# An antibody Fv against a helical site on a Bacillaceae single-stranded DNA-binding protein

This site asks a binder to handle charge, hydrogen bonding and nonpolar packing within a small area. Its helical stretch presents two carboxylates, Glu56 and Glu59, alongside Tyr57 and the polar Ser60, Asn63 and His64, while nearby strands offer Leu19, Tyr21 and Phe101. Covering such a surface displaces water from polar groups, which then need new partners.

The target was a single-stranded DNA-binding protein from Bacillaceae, with the sequence: MGDINRCIVSGRLVKNPTLYYIERNNEQVAVCQFSIASDRGHRKNPNYIDIVVWREYGESCANHLVAGQEVTVDGKIVTRFRIDNGKNIKITELHAEEVKFGQKPKNESK

The starting Fv was: VH: QVQLVQSGGGLVKPGGSLRLSCAASGFTFRDYQMSWIRQAPGKGLEWVSDIGFGGSSTEYADFVKGRLTISRDNVKNSMYLHMNSLRVEDTAVYYCARGSLALRVWGQGTLVTVSA VL: EIVMTQSPGTLSLSPGETATLSCRASQMIKEYQVAWYQQRRGQAPRLLIYGASIRYTDTPDRFRGSGSGTDFILTISRLEPEDFAVYYCQYRHESQLTFGQGTKLEIK

This is the structural model for those sequences.
């Protein structure tokens, strides 16, 4: 058992989620990605938190979540690195174990 | 082994009621979206209803409005379709299925016949 | 609302031949929204292809999905007797799950 790693945050989606499939251990695995704006309180800019949801749960998130929708995400912080112009860029993502779908933005769709 | 086993079909008169059941095994049922799909004799597949994780998010095809109700019991690992005010055109095989985008797991189907 | 239109309605071929089944969406859609199903007589449907082109578990590699935008194709190479069945394409967005009307692949 490794160190304790748990993160619970809420906020509203910045944009509609994206969904793509990657090969992992000889299978195709769904990856859903979206960012939330998490309110920090009076007159502060929100925290922007990047969310990753895997597999069928990720497919459900991509299908149902829309920009502006409230969510509560319970998961684990995962970091990775990518090379950008010769520099290591650290990417921090919250890998969701549970996503509670909240209130959608008002939609007058007419 | 991942499996959906259906029950509860039968013959009913127009205006009658039935409850269809779908029992899940081999996966963590509460973590998956479920659907009902129907198929009238000799016809194609038609979506009826969805139910999301935890049972609070439900969606229905337009033709269903007010007559059919989807529910789930995550303790019993079961999904239900409560059918009321049935019409002859509701005669079909009803399938339960697991999936959010594509329907990966299907039940064996339950025949509902509505006739005088 | 998006409509999925399949063609042909019926396709008559012999074992060993190649079947090409078409599914056209009424407007542009995303590949991850598209799936293909097989239904043999007297059986429940089963998933063959999801994400427009990804084979589901146990789908033989002679089944190939392709296409984008509005036009999606299921190709079945080297037809086996068990492949003569009805095939459905499917679109999914939010609550709307729409099937094409089906293509019956029958033995000549």
């Amino acid at each position: 058992m490794g160190d304790i790693n748990r993160c619970i945050v809420s906020g509203r989606l910045v944009k509609n989620p994206t969904l793509y499939y990657i090969e992992r251990n000889n299978e195709q695995v769904a990856v859903c990605q979206f960012s939330i704006a998490s309110d920090r309180g009076h007159r502060k800019n929100p925290n922007y938190i990047d969310i990753v949801v895997w597999r069928e749960y990720g497919e459900s998130c991509a299908n149902h979540l829309v920009a502006g929708q409230e969510v509560t995400v319970d998961g684990k912080i995962v970091t990775r690195f990518r090379i950008d112009n010769g520099k290591n860029i650290k990417i921090t993502e919250l890998h969701a174990e549970e996503v509670k779908f909240g209130q959608k933005p008002k939609n007058e769709s007419k | 082994q991942v499996q959906l086993v259906q029950s509860g079909g039968g013959l009913v008169k127009p205006g009658g009621s039935l409850r269809l059941s779908c029992a899940a095994s081999g996966f963590t049922f509460r973590d998956y979206q479920m659907s009902w799909i129907r198929q009238a004799p000799g016809k194609g597949l038609e979506w009826v209803s969805d139910i999301g994780f935890g049972g609070s998010s439900t969606e229905y095809a337009d033709f269903v409005k007010g007559r059919l109700t989807i529910s789930r019991d995550n303790v019993k690992n079961s999904m239900y379709l409560h059918m009321n005010s049935l019409r002859v055109e509701d005669t079909a095989v009803y399938y339960c299925a697991r999936g959010s985008l594509a329907l990966r797991v299907w039940g064996q189907g339950t025949l509902v016949t509505v006739s005088a | 609302e998006i409509v999925m239109t399949q063609s042909p309605g019926t396709l008559s071929l012999s074992p060993g031949e190649t079947a090409t089944l078409s599914c056209r969406a009424s407007q542009m859609i995303k590949e991850y929204q598209v799936a293909w199903y097989q239904q043999r007589r007297g059986q429940a449907p089963r998933l063959l292809i999801y994400g427009a082109s990804i084979r589901y578990t146990d789908t033989p590699d002679r089944f190939r999905g392709s296409g984008s935008g509005t036009d999606f194709i299921l190709t079945i190479s080297r037809l086996e007797p068990e492949d003569f069945a009805v095939y459905y394409c499917q679109y999914r967005h939010e609550s709307q799950l729409t099937f094409g009307q089906g293509t019956k692949l029958e033995i000549k």

Heavy- and light-chain residues carry the prefixes H: and L:, and target residues carry none. Numbering is sequential along each chain and follows no antibody scheme. Every structure was modelled, and every effect on binding was judged from the computed interface, not measured. Each round mutated the working design, the best found up to that point, and was compared with it.

## The heavy chain at Glu56 and Glu59

In round 1, H:Arg104→Glu was predicted to diminish binding sharply. This CDR-H3 arginine had packed against Glu56 and formed salt bridges with both Glu56 and Glu59. The variant could not be placed reliably on the target, probably because a carboxylate now faced two others where a positive charge had balanced them.

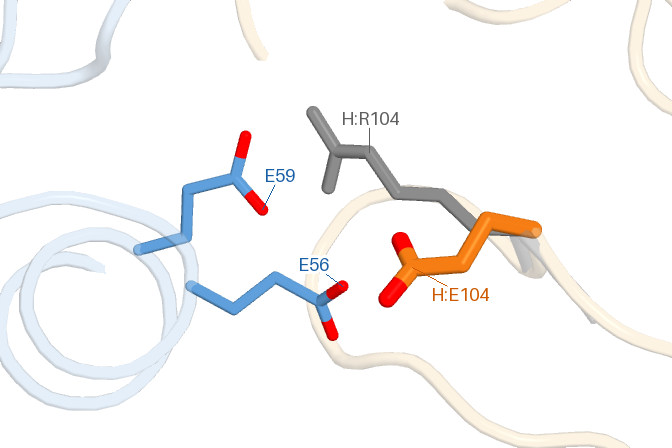
H:Arg104→Glu overlaid on the earlier pose beside Glu56 and Glu59, with the old side chain gray, the new one orange and target residues blue. Only one of the repeated predictions is pictured each time, with dashes for its possible hydrogen bonds; the text follows the consensus of the predictions, so the two can differ.

Round 2, H:Gln33→Thr/H:Arg98→Tyr/H:Leu101→Phe, also brought a large predicted drop in binding. H:Arg98 had formed a salt bridge with Glu56, H:Leu101 had rested on Glu59 and Asn63, and H:Gln33 had grazed Ser60 and His64. No dependable pose emerged, so the lost charge and the added bulk remained equally plausible causes.

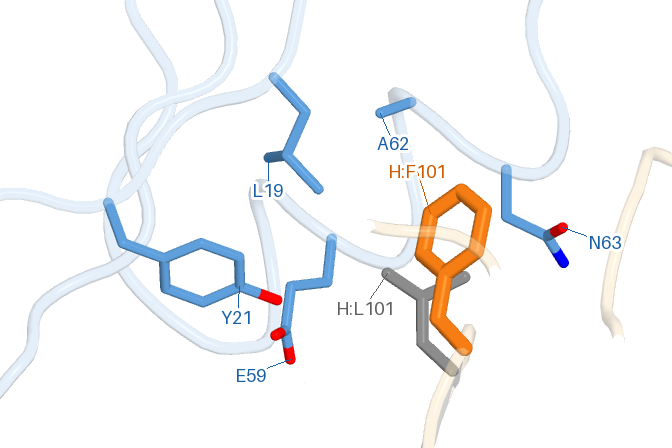
H:Leu101→Phe with target Leu19, Tyr21, Glu59, Ala62 and Asn63.

## The CDR3 loops around Asn63

L:Glu94→Gly, in round 3, was predicted to boost binding. This CDR-L3 position already had a backbone hydrogen bond to Asn63, and glycine added another, main chain to main chain. H:Ser100 also gained a bond to the Glu56 backbone. Removing the acidic side chain may have let the loop settle more favorably against the helix. The variant became the working design.

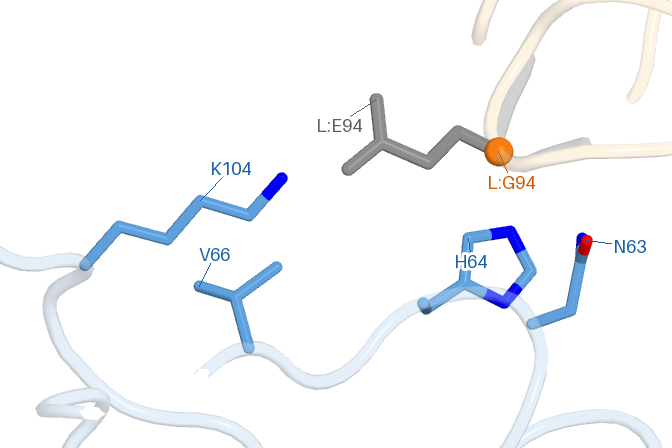
L:Glu94→Gly with target Asn63, His64, Val66 and Lys104.

Predicted binding diminished with H:Leu101→His in round 4. Histidine kept the Asn63 contact but exchanged Glu59 for Leu19, and neighboring H:Ser100 lost its packing on Glu59 and Ser60 and its bond to Glu56. New contacts from H:Asp31 to Tyr57 and from H:Gln33 to Asn63 and His64 did not compensate. The flexible, aliphatic leucine apparently seated CDR-H3 better than a polar ring.

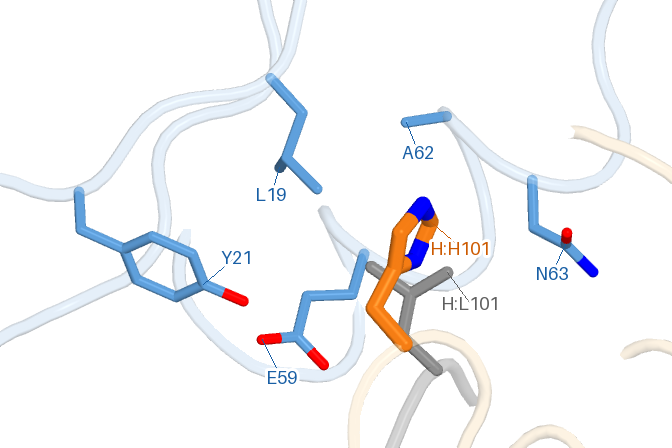
H:Leu101→His with target Leu19, Tyr21, Glu59, Ala62 and Asn63.

Round 5 combined H:Tyr32→Trp/H:Leu101→Tyr/L:Arg92→Lys and was predicted to diminish binding greatly. H:Tyr32 had packed on Glu56, whereas L:Arg92 had only brushed Asn63. The model found no convincing arrangement for the complex. Larger rings at H:32 and H:101 may have crowded the helix, though neither was tested alone.

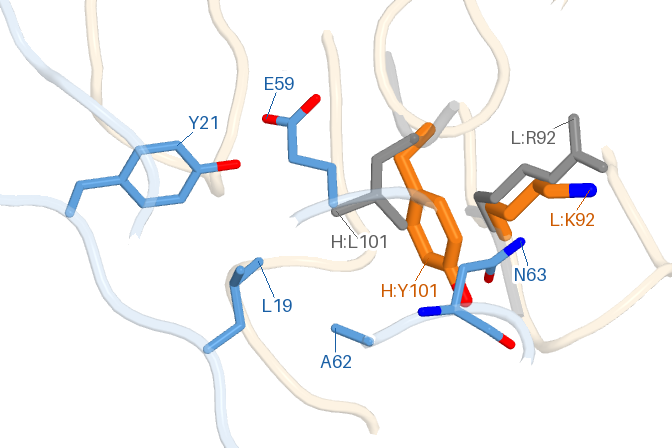
H:Leu101→Tyr and L:Arg92→Lys overlaid on the earlier pose, near target Leu19, Tyr21, Glu59, Ala62 and Asn63.

## Along the helix from Glu56 to Ser60

A steep fall in predicted binding followed H:Tyr32→Gly/H:Arg98→Tyr/L:Arg92→Gly in round 6. Glycine at H:32 had no stable contact, and tyrosine at H:98 packed on Glu56 but could not replace the salt bridge. The H:Ser100 bond to Glu56 also vanished, while L:92 stayed marginal. The damage therefore seemed to center on Glu56.

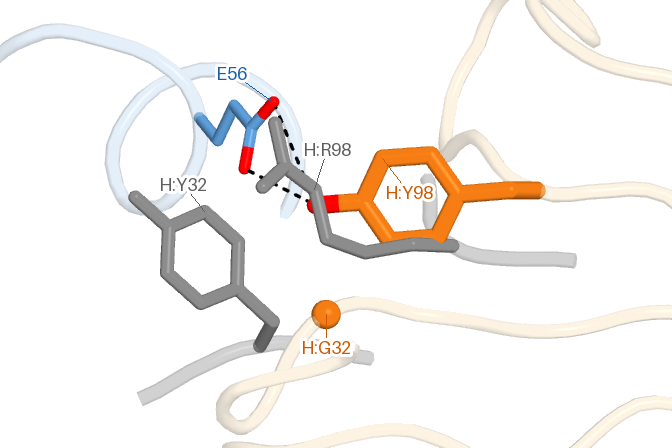
H:Arg98→Tyr and H:Tyr32→Gly with target Glu56.

In round 7, H:Gln33→Asp/H:Gly55→Ser/L:His93→Tyr was predicted to boost binding. Aspartate in CDR-H1 turned a glancing contact into a hydrogen bond with Ser60, whose hydroxyl suits a carboxylate acceptor. L:Tyr93 lightly touched Asn16, Ala62, Asn63, Leu65 and Val66, where histidine had reached only Asn63. H:55 made no lasting contact before or after, and H:Ser100 lost its bond to Glu56. The gain could not be assigned to one mutation, and all three entered the working design.

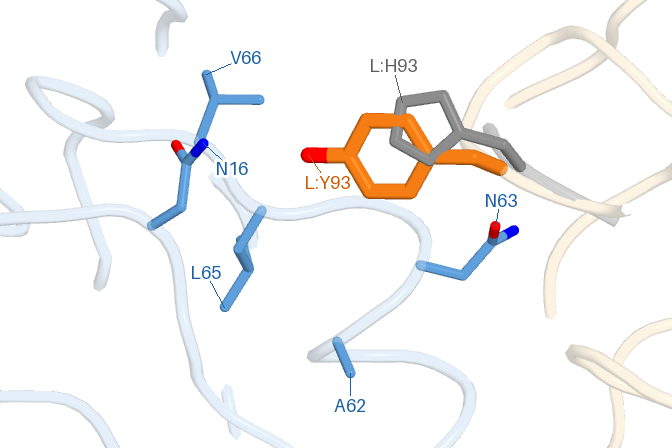
L:His93→Tyr with target Asn16, Ala62, Asn63, Leu65 and Val66.

H:Ser100→Ala/L:Arg92→His/L:Tyr93→Leu left predicted binding essentially unchanged in round 8. Alanine kept the packing on Glu59 and Ser60 and added a backbone hydrogen bond to Asn63, to which L:His92 also bonded. L:Leu93 packed on Lys110 in place of the tyrosine's light contacts. Gains and losses may have cancelled, and the mutations were not kept.

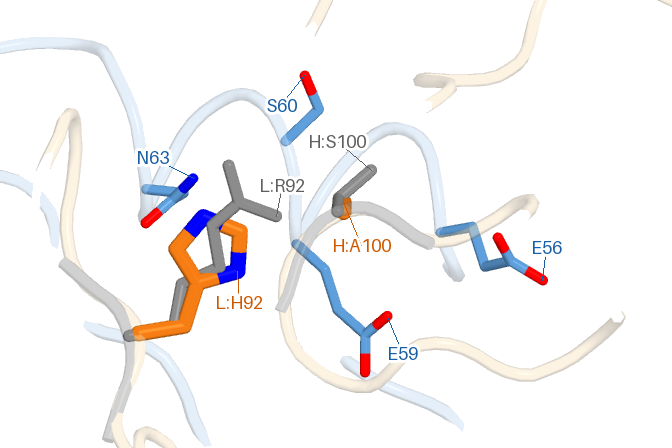
H:Ser100→Ala and L:Arg92→His with target Glu56, Glu59, Ser60 and Asn63.

Round 9, H:Phe53→Ile/H:Ser100→Arg/H:Arg104→Ile, was predicted to diminish binding severely. It removed the CDR-H2 ring that lay on Tyr57, Ser60 and Phe101, along with the arginine bridging both glutamates. No reliable pose resulted. An arginine at H:100 evidently did not rescue the design, perhaps because that position lay too close to the helix for a long side chain.

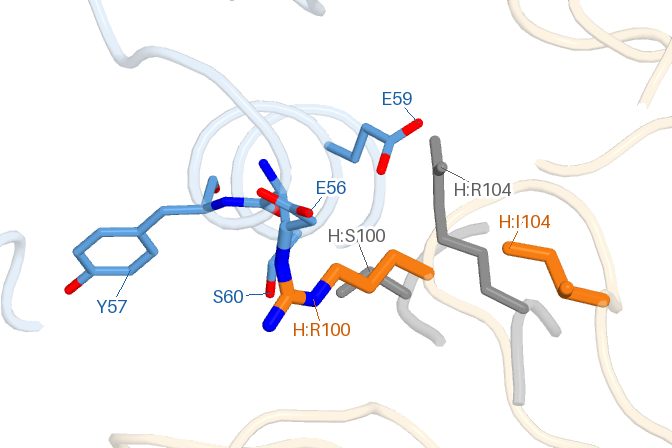
H:Ser100→Arg and H:Arg104→Ile with target Glu56, Tyr57, Glu59 and Ser60.

## The light-chain rim and the adjoining helix

For H:Asp33→Lys/L:Ile54→Gln/L:Tyr93→Ile, in round 10, predicted binding was far weaker. Lysine bonded to His64 instead of Ser60, glutamine loosened the CDR-L2 packing on Tyr21 and Gln28, and L:Ile93 only skimmed Asn63. H:Arg104 also stopped packing on Glu56. Added contacts from L:Tyr32 to Ala62 and from L:Tyr50 to Gln28 did not offset these scattered losses.

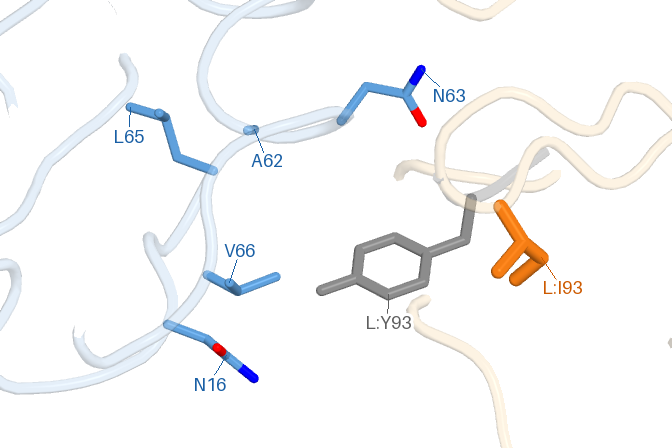
L:Tyr93→Ile with target Asn16, Ala62, Asn63, Leu65 and Val66.

Round 11 introduced H:Ser100→Met/L:Tyr93→Met/L:Gly94→Tyr, which was expected to diminish binding markedly. H:Met100 packed on Ser60, Asn63 and His64 but left Glu59. L:Met93 retained only a faint touch on Asn63, and L:Tyr94 lost the bond between main chains while keeping the other backbone bond. The added bulk may have disturbed the fit of both CDR3 loops.

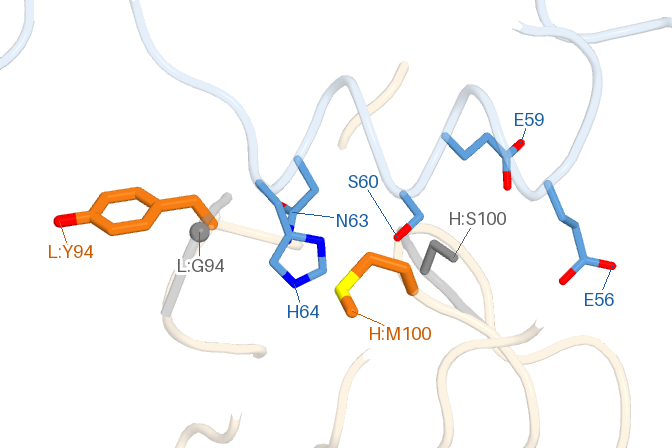
H:Ser100→Met and L:Gly94→Tyr with target Glu56, Glu59, Ser60, Asn63 and His64.

With H:Arg98→Val/H:Leu101→His/L:Tyr93→His in round 12, predicted binding again fell steeply. Valine offered nothing in place of the Glu56 salt bridge, and H:Arg104 lost its packing there. H:His101 shifted from Glu59 to Ala62 while staying on Asn63. L:His93 grazed only Asn16 and Asn63, although L:Arg92 now packed on the latter. Weaker engagement of both glutamates was a likely cause.

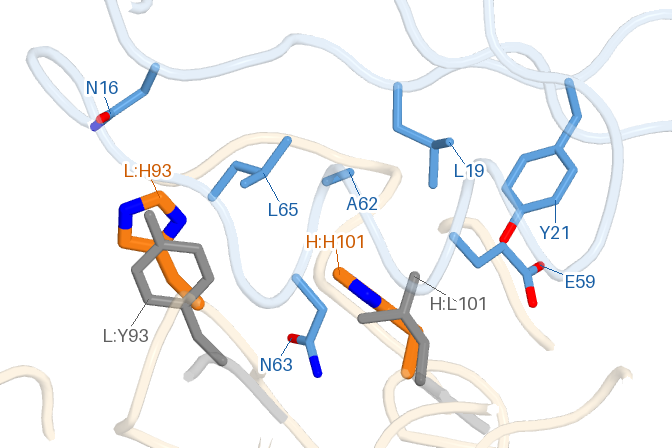
H:Leu101→His and L:Tyr93→His with target Asn16, Leu19, Tyr21, Glu59, Ala62, Asn63 and Leu65.

## The aromatic patch and the end of the helix

In round 13, H:Asp33→Asn/H:Phe53→Tyr/L:Arg92→Tyr was predicted to diminish binding. Asparagine preserved the Ser60 hydrogen bond, and the tyrosines at L:92 and L:93 both packed on Asn63. H:Tyr53, however, kept only Tyr57, losing Ser60 and Phe101. Its extra hydroxyl may have fitted the aromatic patch poorly, although the lost charges at H:33 and L:92 could also have mattered.

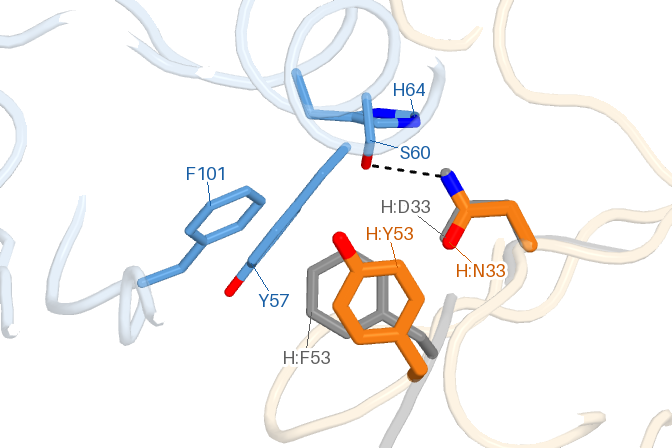
H:Phe53→Tyr and H:Asp33→Asn with target Tyr57, Ser60, His64 and Phe101.

Round 14, H:Phe53→His/H:Ser100→Ala/L:Gly94→Leu, gave a predicted boost in binding. Histidine gave up Ser60 but stayed on both Tyr57 and Phe101. Alanine again kept its packing and gained a backbone bond to Asn63. Leucine preserved both backbone bonds to Asn63 and added packing on His64 and Val66, suggesting that L:94 had room for an aliphatic side chain. All three were carried forward, with their separate contributions unresolved.

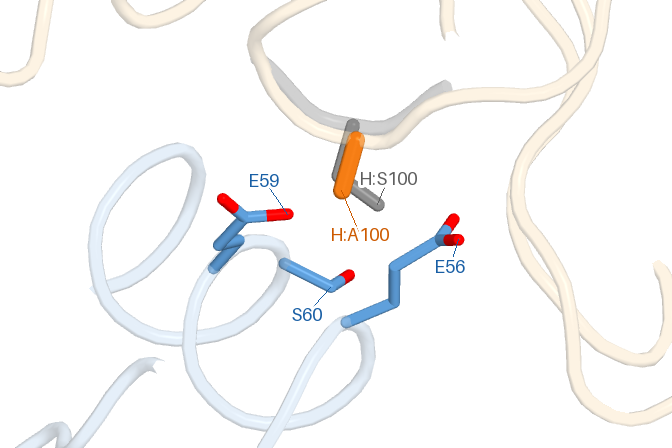
H:Ser100→Ala with target Glu56, Glu59 and Ser60.

## The CDR1 aromatics and CDR-L3

H:Tyr32→Thr/L:Tyr32→Thr/L:Leu94→Phe diminished predicted binding in round 15. H:Thr32 no longer held Glu56, and H:Arg104 lost both its packing and its salt bridge there. L:Thr32 kept Leu19 and gained Tyr21. Phenylalanine packed on Asn63, His64 and Val66, but the main-chain pairing with Asn63 disappeared, as did the H:Ala100 bond. The extra packing seemed a poor exchange for these polar contacts.

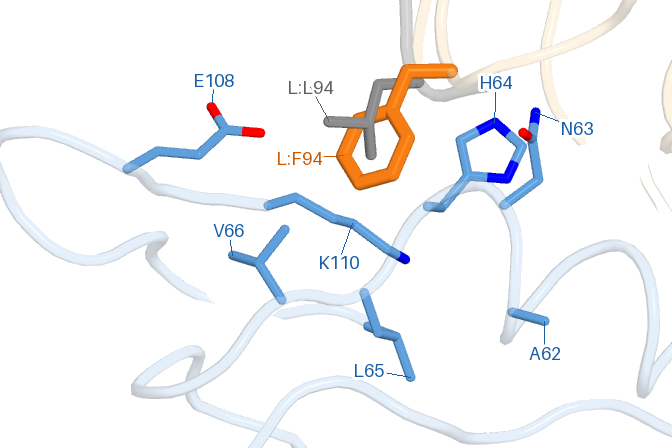
L:Leu94→Phe with target Ala62, Asn63, His64, Leu65, Val66, Glu108 and Lys110.

Round 16, L:Tyr32→Phe/L:Tyr93→Trp/L:Leu94→Phe, was likewise predicted to diminish binding. L:Phe32 remained on Leu19, and tryptophan packed more firmly on Ala62 and Asn63. L:Phe94 touched Asn63 and Val66 but not His64, and the same hydrogen bonds to Asn63 were lost as in round 15. This recurrence suggested that a ring at L:94 distorted the backbone fit.

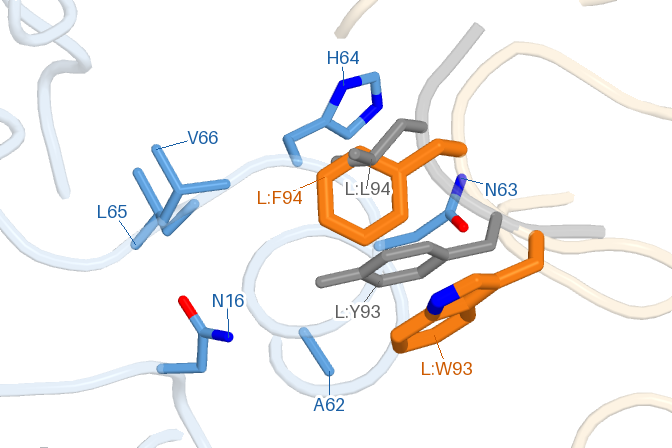
L:Leu94→Phe and L:Tyr93→Trp with target Asn16, Ala62, Asn63, His64, Leu65 and Val66.

In round 17, H:Arg98→Gly/H:Leu101→His/L:Tyr32→Glu was predicted to diminish binding drastically. It removed a salt-bridge partner of Glu56, repeated the unfavorable histidine substitution, and put a charge where tyrosine had covered nonpolar Leu19. The pose was too uncertain to distinguish these effects.

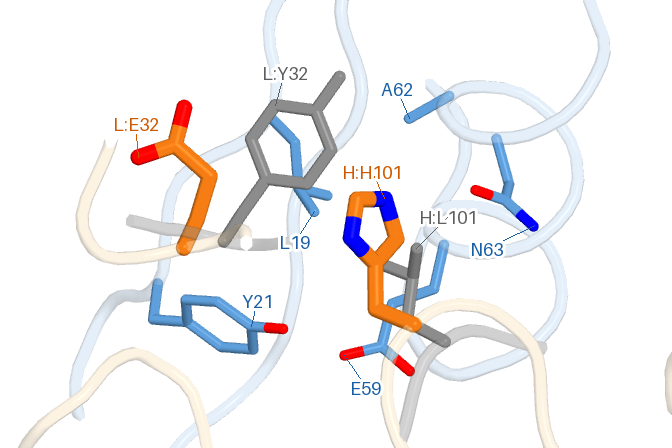
H:Leu101→His and L:Tyr32→Glu with target Leu19, Tyr21, Glu59, Ala62 and Asn63.

## The resulting interface

The best design came from round 14. It carried H:Gln33→Asp/H:Phe53→His/H:Gly55→Ser/H:Ser100→Ala/L:His93→Tyr/L:Glu94→Leu relative to the start. Its interface was modelled with confidence, and its predicted binding was far stronger than that of the starting Fv.

Its sequence was: VH: QVQLVQSGGGLVKPGGSLRLSCAASGFTFRDYDMSWIRQAPGKGLEWVSDIGHGSSSTEYADFVKGRLTISRDNVKNSMYLHMNSLRVEDTAVYYCARGALALRVWGQGTLVTVSA VL: EIVMTQSPGTLSLSPGETATLSCRASQMIKEYQVAWYQQRRGQAPRLLIYGASIRYTDTPDRFRGSGSGTDFILTISRLEPEDFAVYYCQYRYLSQLTFGQGTKLEIK

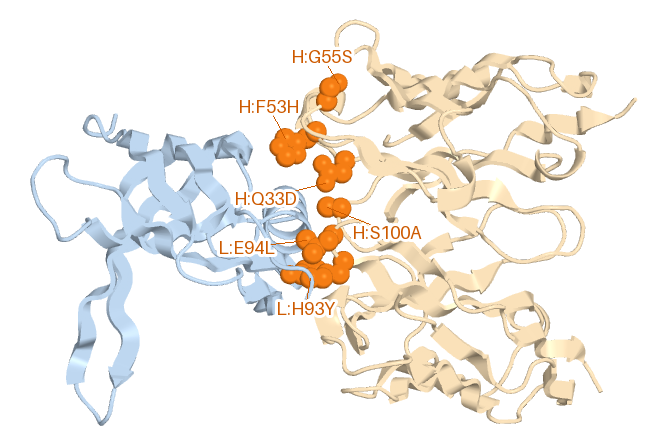
The final complex, with the target pale blue, the binder pale orange and side chains that differ from the start shown as orange spheres.

The predictions favored arginines at H:98 and H:104 against the Glu56 and Glu59 pair, with H:Tyr32 packed beside them. Along the helix they favored a short hydrogen-bond acceptor at H:33 for Ser60, a small residue at H:100 and leucine at H:101. At L:94, leucine combined backbone bonding to Asn63 with packing on His64 and Val66. The preferred edges had histidine or phenylalanine at H:53, spanning Tyr57 and Phe101, and tyrosine at L:93. L:Tyr32, L:Tyr50 and L:Ile54 covered the strand residues Leu19, Tyr21 and Gln28.

The predictions disfavored replacing either arginine, lengthening H:100, or placing a ring at H:101 or L:94. Only H:Arg104→Glu and H:Leu101→His established such penalties in isolation, so the rest remained inferences from combined mutations. In general, added packing was not favored when it came at the cost of the salt bridges to the glutamates or the backbone bonds to Asn63.